Side-chain replacements in a nanobody against a ribonuclease P protein

The target was the ribonuclease P protein component from Burkholderiaceae.

Target sequence: MRVAPKVAKDSQCNELKSARIQALLRTRSISSEAWAVYADSKERGNLDLGLAIAKKLAKRAVDRNRLKRAARELARKGSLGNFSELVVRLKQPVGRSTHGRLRNFEYQQLKAQLQGLIS

Starting nanobody: QVQLQESGGGLVQPGGSLRLSCAASGFTFSFFEMYWVRQAPEKGLEWVSTISHNGNEIYYKDSVKGRFTVSRDNAKNTLYLQMNSLKPEDAAQYYCAKFSLFFPGDEFAPNFSEYRGQGTQVTVSS

Predicted starting complex, target first:
């Protein structure tokens, strides 16, 4: 079964269950320096989204939440549409030159990388 | 906009070698994992190789392991595929791509044509 492309539109996103996130993390991803994205098709329903942003990589809750919001917005507007499962995983520490704090320049680069993977 | 241009294809005898190149522009090449895919006549697109953004993680389709070597030069925005011990079944149009053509199960990504070049032909003849 193939994932059919959908023109960008706002869709509801459901949360993937932890067991499904772990299953997808064992499959192939598409990746950038900072992100890995895992996807699968499903027969019906809205986009299911899992976010794997580990505390050891983004220690501050405000930073994790900012990245989670960006990922949800980008996934909702991406080309995968309502019939997909998606896991977005952060691959590297944030704030390496800013004492563990995610400043706006780094945030914009992380957002641009993720947009390049799922748009 | 993403631009990829493959080169280095040609005609070789079985057992021969070719080196493919892929010139990239329109995106920050060093941020992204890159892929080689191929398409033989009357067949679908087939994943060949993946290389991580820094070149430290590399994966191959089983049938090309030990014969093909992917590499990248991030300073030159160039992706390479060294193909040795070529076989007739390797004959195909070869593409470099910014996105994998597949999700689990070898399905194509929706906008693959926007994220690959026009390809370079590899022909293997006895």
């Amino acid at each position: 079964m193939r994932v059919a492309p959908k023109v960008a539109k706002d869709s509801q996103c459901n949360e993937l269950k932890s067991a499904r996130i772990q299953a997808l993390l064992r499959t192939r991803s598409i990746s950038s320096e900072a992100w890995a994205v895992y996807a699968d098709s499903k027969e019906r329903g809205n986009l299911d989204l899992g976010l794997a942003i580990a505390k050891k990589l983004a220690k501050r809750a405000v930073d994790r939440n900012r990245l989670k919001r960006a990922a949800r917005e980008l996934a909702r507007k991406g080309s995968l549409g309502n019939f997909s499962e998606l896991v977005v995983r952060l691959k590297q520490p944030v704030g390496r030159s800013t004492h563990g704090r995610l400043r706006n320049f780094e945030y914009q680069q992380l957002k641009a990388q993720l947009q390049g993977l799922i748009s | 906009q993403v631009q990829l241009q493959e080169s280095g294809g040609g005609l070789v005898q079985p057992g021969g070698s070719l080196r493919l190149s892929c010139a990239a522009s329109g995106f920050t090449f060093s941020f992204f994992e890159m892929y080689w895919v191929r398409q033989a006549p009357e067949k679908g697109l087939e994943w060949v190789s993946t290389i991580s953004h820094n070149g430290n993680e590399i994966y191959y389709k089983d049938s090309v392991k030990g014969r093909f070597t992917v590499s990248r030069d991030n300073a030159k925005n160039t992706l390479y595929l060294q193909m040795n011990s070529l076989k007739p079944e390797d004959a195909a149009q070869y593409y470099c791509a910014k996105f994998s053509l597949f999700f689990p199960g070898d399905e194509f990504a929706p906008n693959f044509s926007e994220y690959r070049g026009q390809g370079t032909q590899v022909t293997v003849s006895s």

Every structure and every effect on binding described here was predicted by computer, not measured.

Trial 1 made Phe32Leu in CDR1 and Tyr59Phe in CDR2 (numbered sequentially along the chain). Phe32 had rested against target Ser32, Gln113, Gly116 and Leu117, while Tyr59 only grazed target Arg28. In terms of predicted binding, the pair was a large step backward from the starting design, which remained the reference, meaning the best design so far. The variant could not be placed reliably on the target. Losing the well-packed ring at 32 seemed the likelier cause, though neither replacement was tested alone.

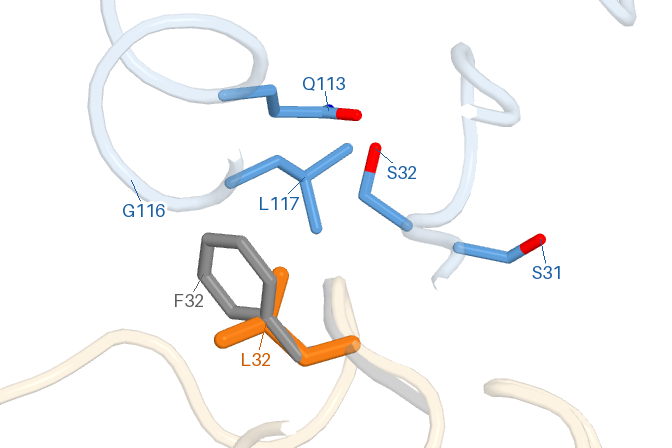
Phe32Leu near target Ser32, Gln113, Gly116 and Leu117, with the old side chain gray, the new one orange and target residues blue. These views use one predicted model apiece and draw its polar contacts as dashes; the text counts only contacts that most of the models share.

Trial 2 made Phe99Pro in CDR3, where the phenylalanine had leaned on target Ile30. The computed verdict was greatly improved binding, and this variant became the reference. Pro99 touched target Ile30 and Leu117, the nanobody shifted its pose, and its Leu101 reached target Val37. Proline restricts the backbone, so it may have set the loop in a shape that suited this hydrophobic surface.

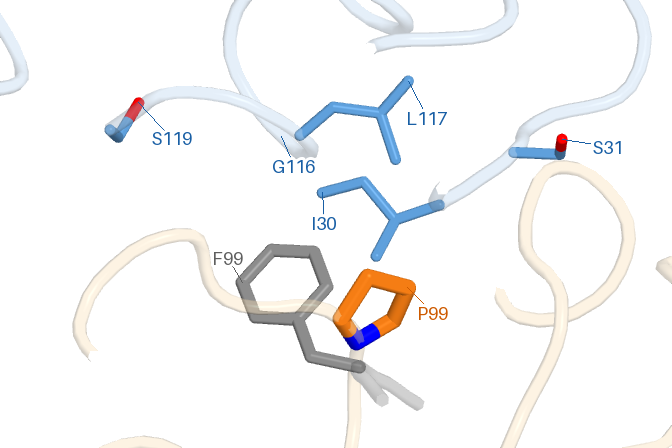
Phe99Pro beside target Ile30, Gly116 and Leu117.

Trial 3 combined Phe32Tyr, Leu101Met and Phe103Ser. Phe32 had sat in the patch around target Gly116, Leu101 against target Ile30, Val37 and Ile118, and Phe103 on target Ala39. This sequence was predicted to bind more loosely than the reference and was dropped. Tyr32 hydrogen-bonded to the backbone of target Gln113, and the backbone of Ser103 to target Asn82. Met101 left target Ile30 but added Leu80, Phe83, Leu86 and a backbone bond with Leu117. These contacts did not clearly explain the decline.

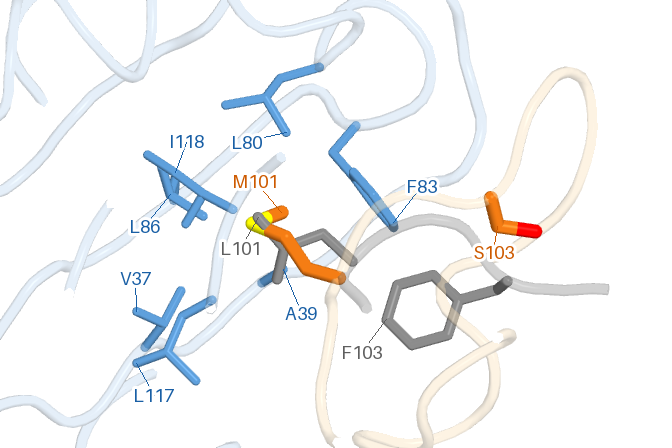
Leu101Met and Phe103Ser with target Val37, Ala39, Phe83 and Ile118.

Trial 4 made Tyr35Gln, Lys98Glu and Ser100Ala. Lys98 had hydrogen-bonded to the backbone of target Gly116, whereas Tyr35 merely brushed target Ile30, and Ser100 target Ile30 and Leu117. Judged against the reference, the variant's modelled hold was far looser, and it was discarded. No dependable pose emerged. Glutamate cannot donate a hydrogen bond to a backbone carbonyl as lysine can, which made the charge reversal a plausible but unproven cause.

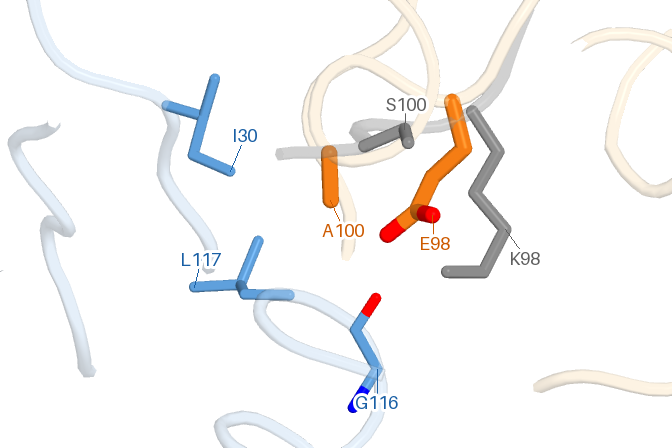
Ser100Ala and Lys98Glu near target Ile30, Gly116 and Leu117.

Trial 5 made Phe31Leu, Phe32Tyr and Phe103Tyr. Phe31 had paired its backbone with that of target Glu33 and, like Phe32, lain against target Gln113; Phe103 had touched target Ala39. In silico, affinity declined relative to the reference, which stayed. Leu31 kept the backbone pairing and Tyr32 added a hydrogen bond to the backbone of target Gln113, but Tyr103 found no lasting partner. Binder Glu33 also gained a bond to target Ser31, and Leu101 reached target Phe83, so the contacts gave no clear reason for the loss.

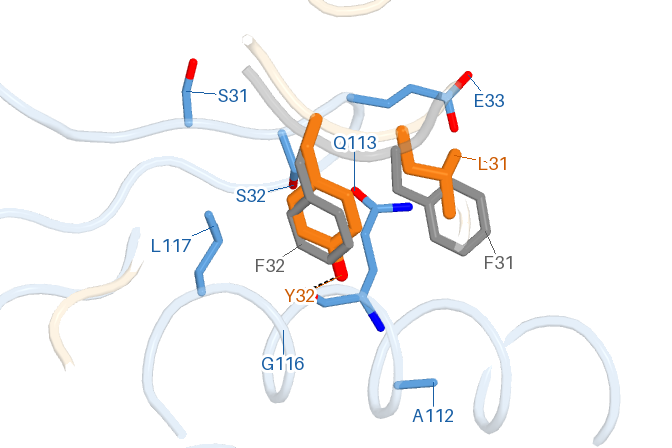
Phe32Tyr and Phe31Leu beside target Glu33, Gln113, Gly116 and Leu117.

Trial 6 made Phe31Tyr, Phe102Asn and Asp106Phe. Phe31 had contacted target Glu33 and Gln113, Phe102 had skimmed target Ser79, and Asp106 had no stable contact. In terms of predicted binding, the set was an improvement, and all three replacements entered the reference. Tyr31 kept the old contacts and Asn102 stayed peripheral, while Phe106 settled against target Ile30, Ala39 and Phe83, and Leu101 also met Phe83. Covering that nonpolar patch may have helped, although no replacement could be credited individually.

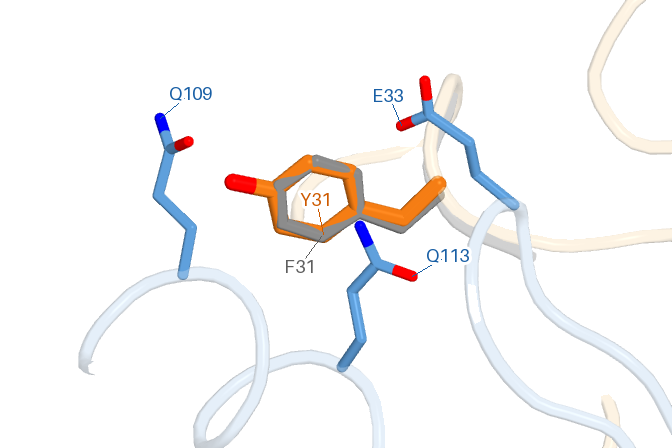
Phe31Tyr with target Glu33, Gln109 and Gln113.

Trial 7 made Phe108Leu, at a CDR3 position with no persistent target contact. The computed verdict was essentially unchanged binding, so the reference kept Phe108. Leucine did not engage the target either, which probably explained the indifference.

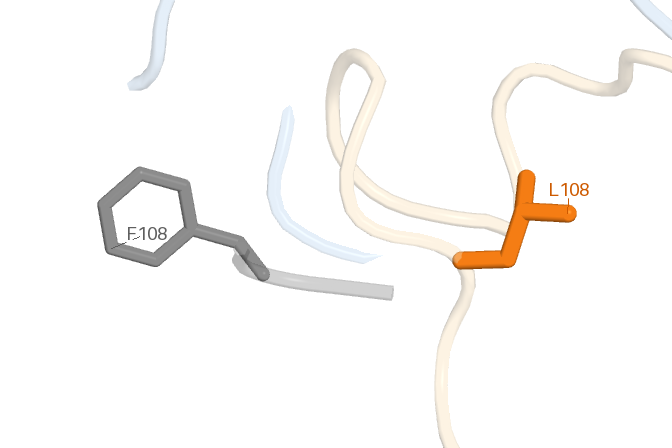
Phe108Leu, with no target residue close enough to draw.

Trial 8 made Phe32Ser, Asn102Thr and Phe108Ser. Phe32 had covered target Ser32, Gln113, Gly116 and Leu117, Asn102 had lightly touched target Ser79 and Leu80, and Phe108 had stood clear. This sequence was predicted to bind far more loosely and was set aside. Its position on the target was too uncertain to assign contacts. A small, polar serine could hardly replace the packing of a phenyl ring, so suspicion again fell on position 32.

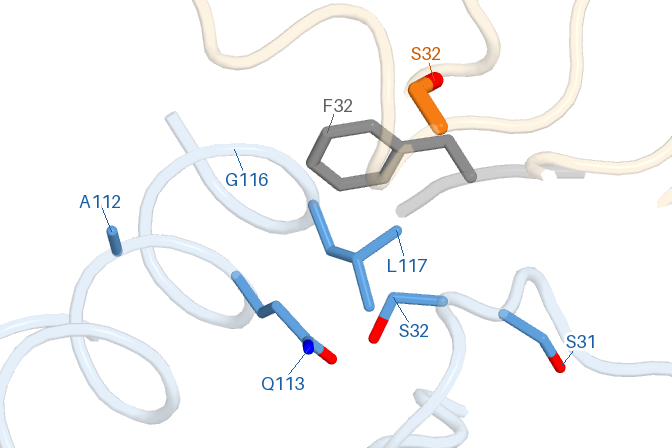
Phe32Ser near target Ser32, Gln113, Gly116 and Leu117.

Trial 9 paired Phe32Met, in that same patch, with Ser100Met, where serine had just reached target Ile30, Leu117 and Ser119. Judged against the reference, the modelled hold was looser, and neither replacement was kept. Met32 retained the ring's partners, while Met100 only grazed target Ile30. Despite gains elsewhere, including a bond from Tyr31 to target Gln109, Leu101 lost its backbone bond with target Leu117 and its packing against Ile118. Extra bulk at 100 may have displaced its neighbor, or the flexible Met32 may have fitted less well than a ring.

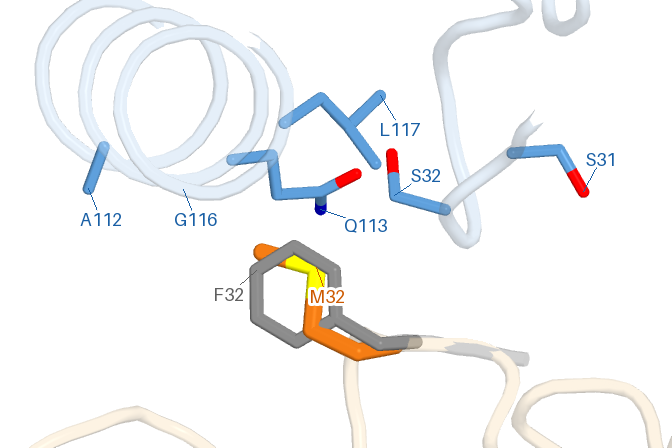
Phe32Met beside target Ser32, Gln113, Gly116 and Leu117.

Trial 10 made Phe106Met, removing the ring that lay on target Ile30, Ala39 and Phe83. In silico, affinity was on par with the reference, which kept Phe106. Methionine lay against target Arg28 instead. Either that contact compensated, or the ring's packing mattered less than it appeared to.

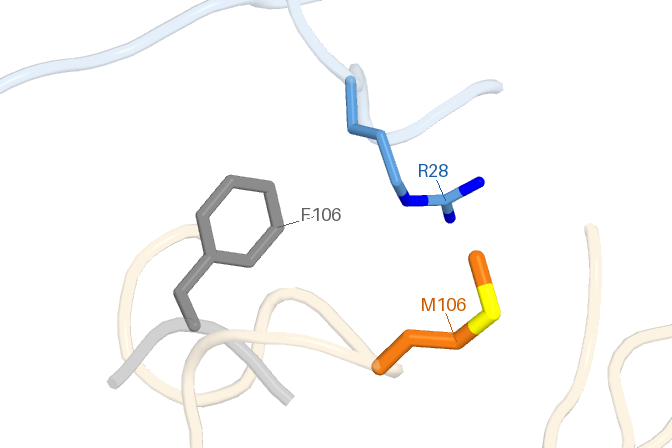
Phe106Met with target Arg28.

Trial 11 made Pro99Met, where proline had contacted target Ile30 and Leu117. In terms of predicted binding, this was a step backward, and Pro99 stayed. Met99 touched only target Ile30, although Tyr31 gained a hydrogen bond to target Gln109. With both methionine and phenylalanine trailing proline, compactness or backbone constraint seemed more useful here than hydrophobic bulk.

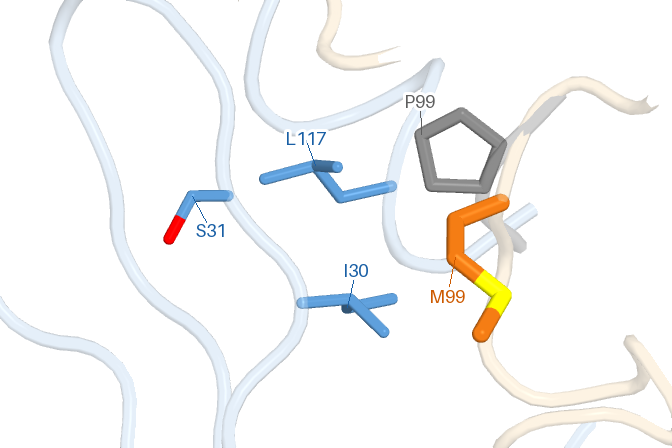
Pro99Met near target Ile30, Ser31 and Leu117.

Trial 12 made Lys98Tyr, replacing the lysine that bonded to the backbone of target Gly116. The computed verdict was reduced binding, so the reference stood. Tyrosine scarcely reached that glycine, and Leu101 lost its backbone bond with target Leu117. Lysine's slender, positively charged side chain probably suited the carbonyls at the end of this target helix and helped seat CDR3.

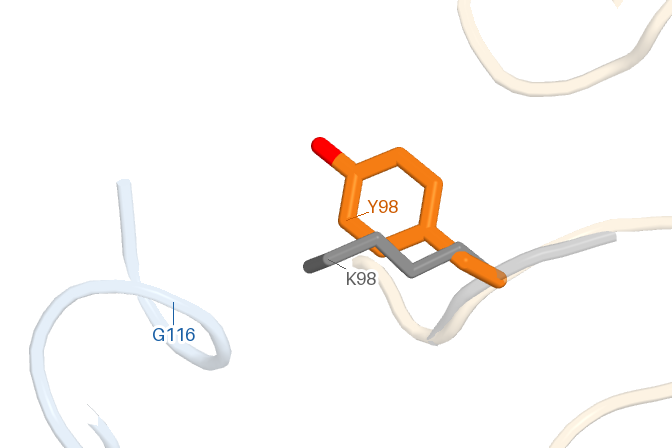
Lys98Tyr beside target Gly116.

Trial 13 made Phe32Tyr alone, on the ring facing target Ser32, Gln113, Gly116 and Leu117. This sequence was predicted to bind about as tightly as the reference and was not adopted. Tyrosine preserved the packing and hydrogen-bonded to the backbones of target Ala112 and Gln113, perhaps only repaying the cost of taking its hydroxyl out of water. This suggested that the declines in trials 3 and 5 involved the accompanying replacements.

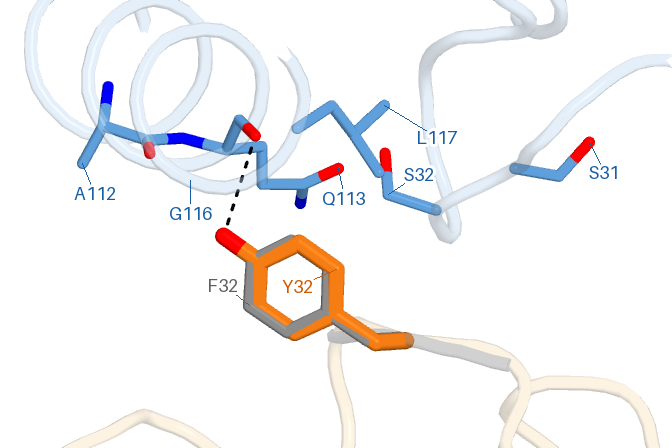
Phe32Tyr with target Ala112, Gln113, Gly116 and Leu117.

Trial 14 made Tyr31Leu and Tyr35Pro. Tyr31 had shared a backbone bond with target Glu33 and rested on Gln113, while Tyr35 had brushed target Ile30. The modelled hold was neither firmer nor looser, leaving the reference unchanged. Leu31 kept those contacts, and Pro35 made none that lasted. Phe32 lost target Gln113 and Pro99 lost target Leu117, while binder Glu33 gained a bond to target Ser31. Position 31 was probably tolerant because its hydrogen bond came from the main chain.

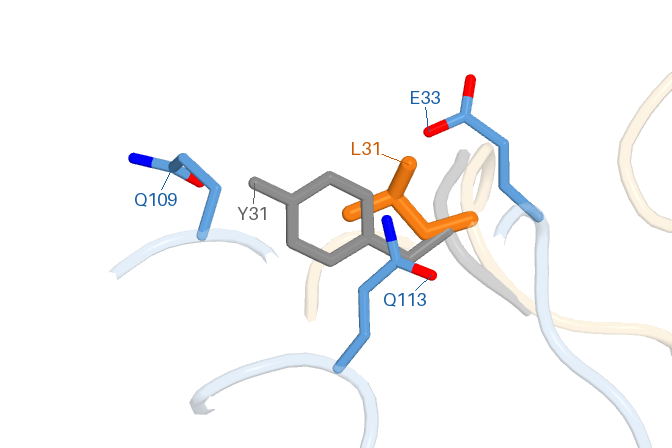
Tyr31Leu near target Glu33, Gln109 and Gln113.

Trial 15 made Phe103Gly and Glu114Phe in CDR3, where neither old residue had a stable target contact in the reference. In silico, affinity improved, and the variant became the new reference. Gly103 stayed off the target, Phe114 only skimmed target Ile30, and Pro99 lost target Leu117. Asn102, however, now hydrogen-bonded to the backbones of target Gly78, Gly81 and Ile118. Glycine's flexibility may have let its neighbor turn into place, but its effect was not separated from that of Phe114.

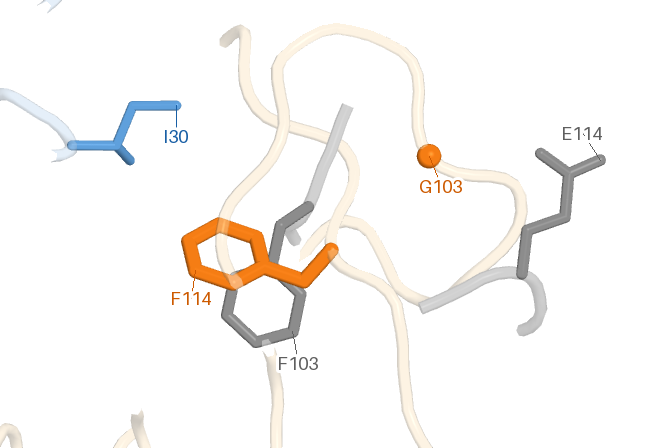
Phe103Gly and Glu114Phe with target Ile30.

Trial 16 made Tyr31Gln, Glu33Asn and Leu101Trp. Tyr31 had contacted target Glu33 and Gln113, and the binder's own Glu33 had touched target Ile30 and bonded to the backbone of target Ser31. Leu101 had nestled among target Ile30, Val37, Phe83, Leu86 and Ile118. In terms of predicted binding, the set was a large step backward and was not kept. It gave no trustworthy pose. Tryptophan may have overfilled the leucine's pocket, though the CDR1 replacements could also have contributed.

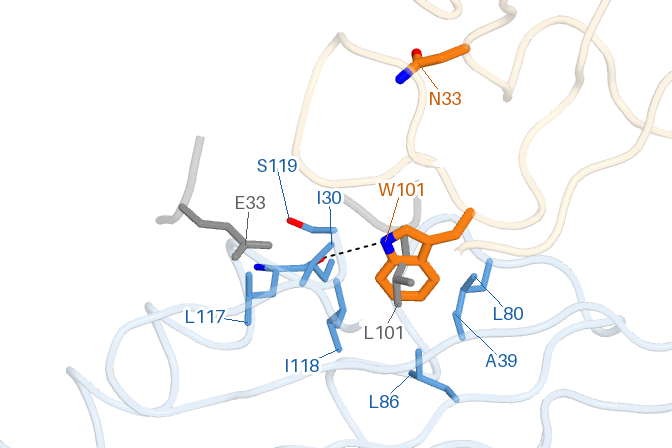
Leu101Trp and Glu33Asn near target Ile30, Leu86, Leu117 and Ile118.

The best design overall came from trial 15 and carried Phe31Tyr, Phe99Pro, Phe102Asn, Phe103Gly, Asp106Phe and Glu114Phe. It was predicted to bind far better than the start, with a confidently modelled interface.

Final nanobody: QVQLQESGGGLVQPGGSLRLSCAASGFTFSYFEMYWVRQAPEKGLEWVSTISHNGNEIYYKDSVKGRFTVSRDNAKNTLYLQMNSLKPEDAAQYYCAKPSLNGPGFEFAPNFSFYRGQGTQVTVSS

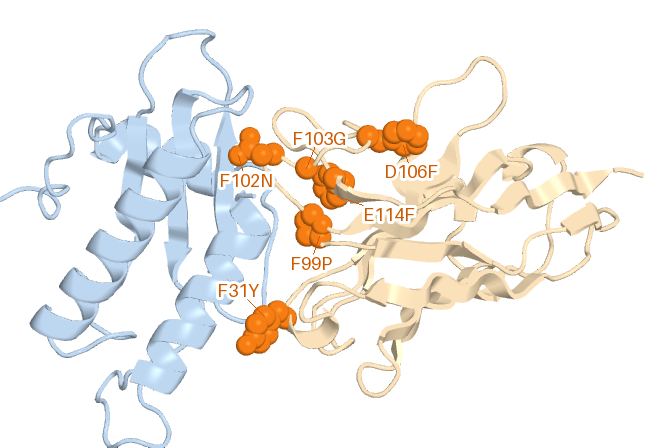
The final complex, with the target pale blue, the binder pale orange and side chains that differ from the start as orange spheres.

Taken together, the predictions favored a binder that combined hydrophobic packing with hydrogen bonds to the target's backbone. In CDR1, that meant phenylalanine or tyrosine at 32 against the target helix bearing Gln113 and Gly116, flanked by backbone pairing from position 31, which tolerated several large side chains, and from Glu33. In CDR3, it meant lysine at 98 for target Gly116, proline at 99, leucine at 101 in the pocket around target Val37 and Ile118, and a hydrogen-bonding asparagine at 102, seen at its best alongside Gly103 and Phe114. Binder His53, Ser100, Glu107, Asn111, Phe112 and Tyr115 completed the interface, while 106 accepted methionine and 108 leucine. The predictions disfavored tyrosine at 98 and bulky residues at 99. On the weaker evidence of combined replacements, they also argued against a nonaromatic residue at 32, a negative charge at 98, and larger side chains at 100 or 101.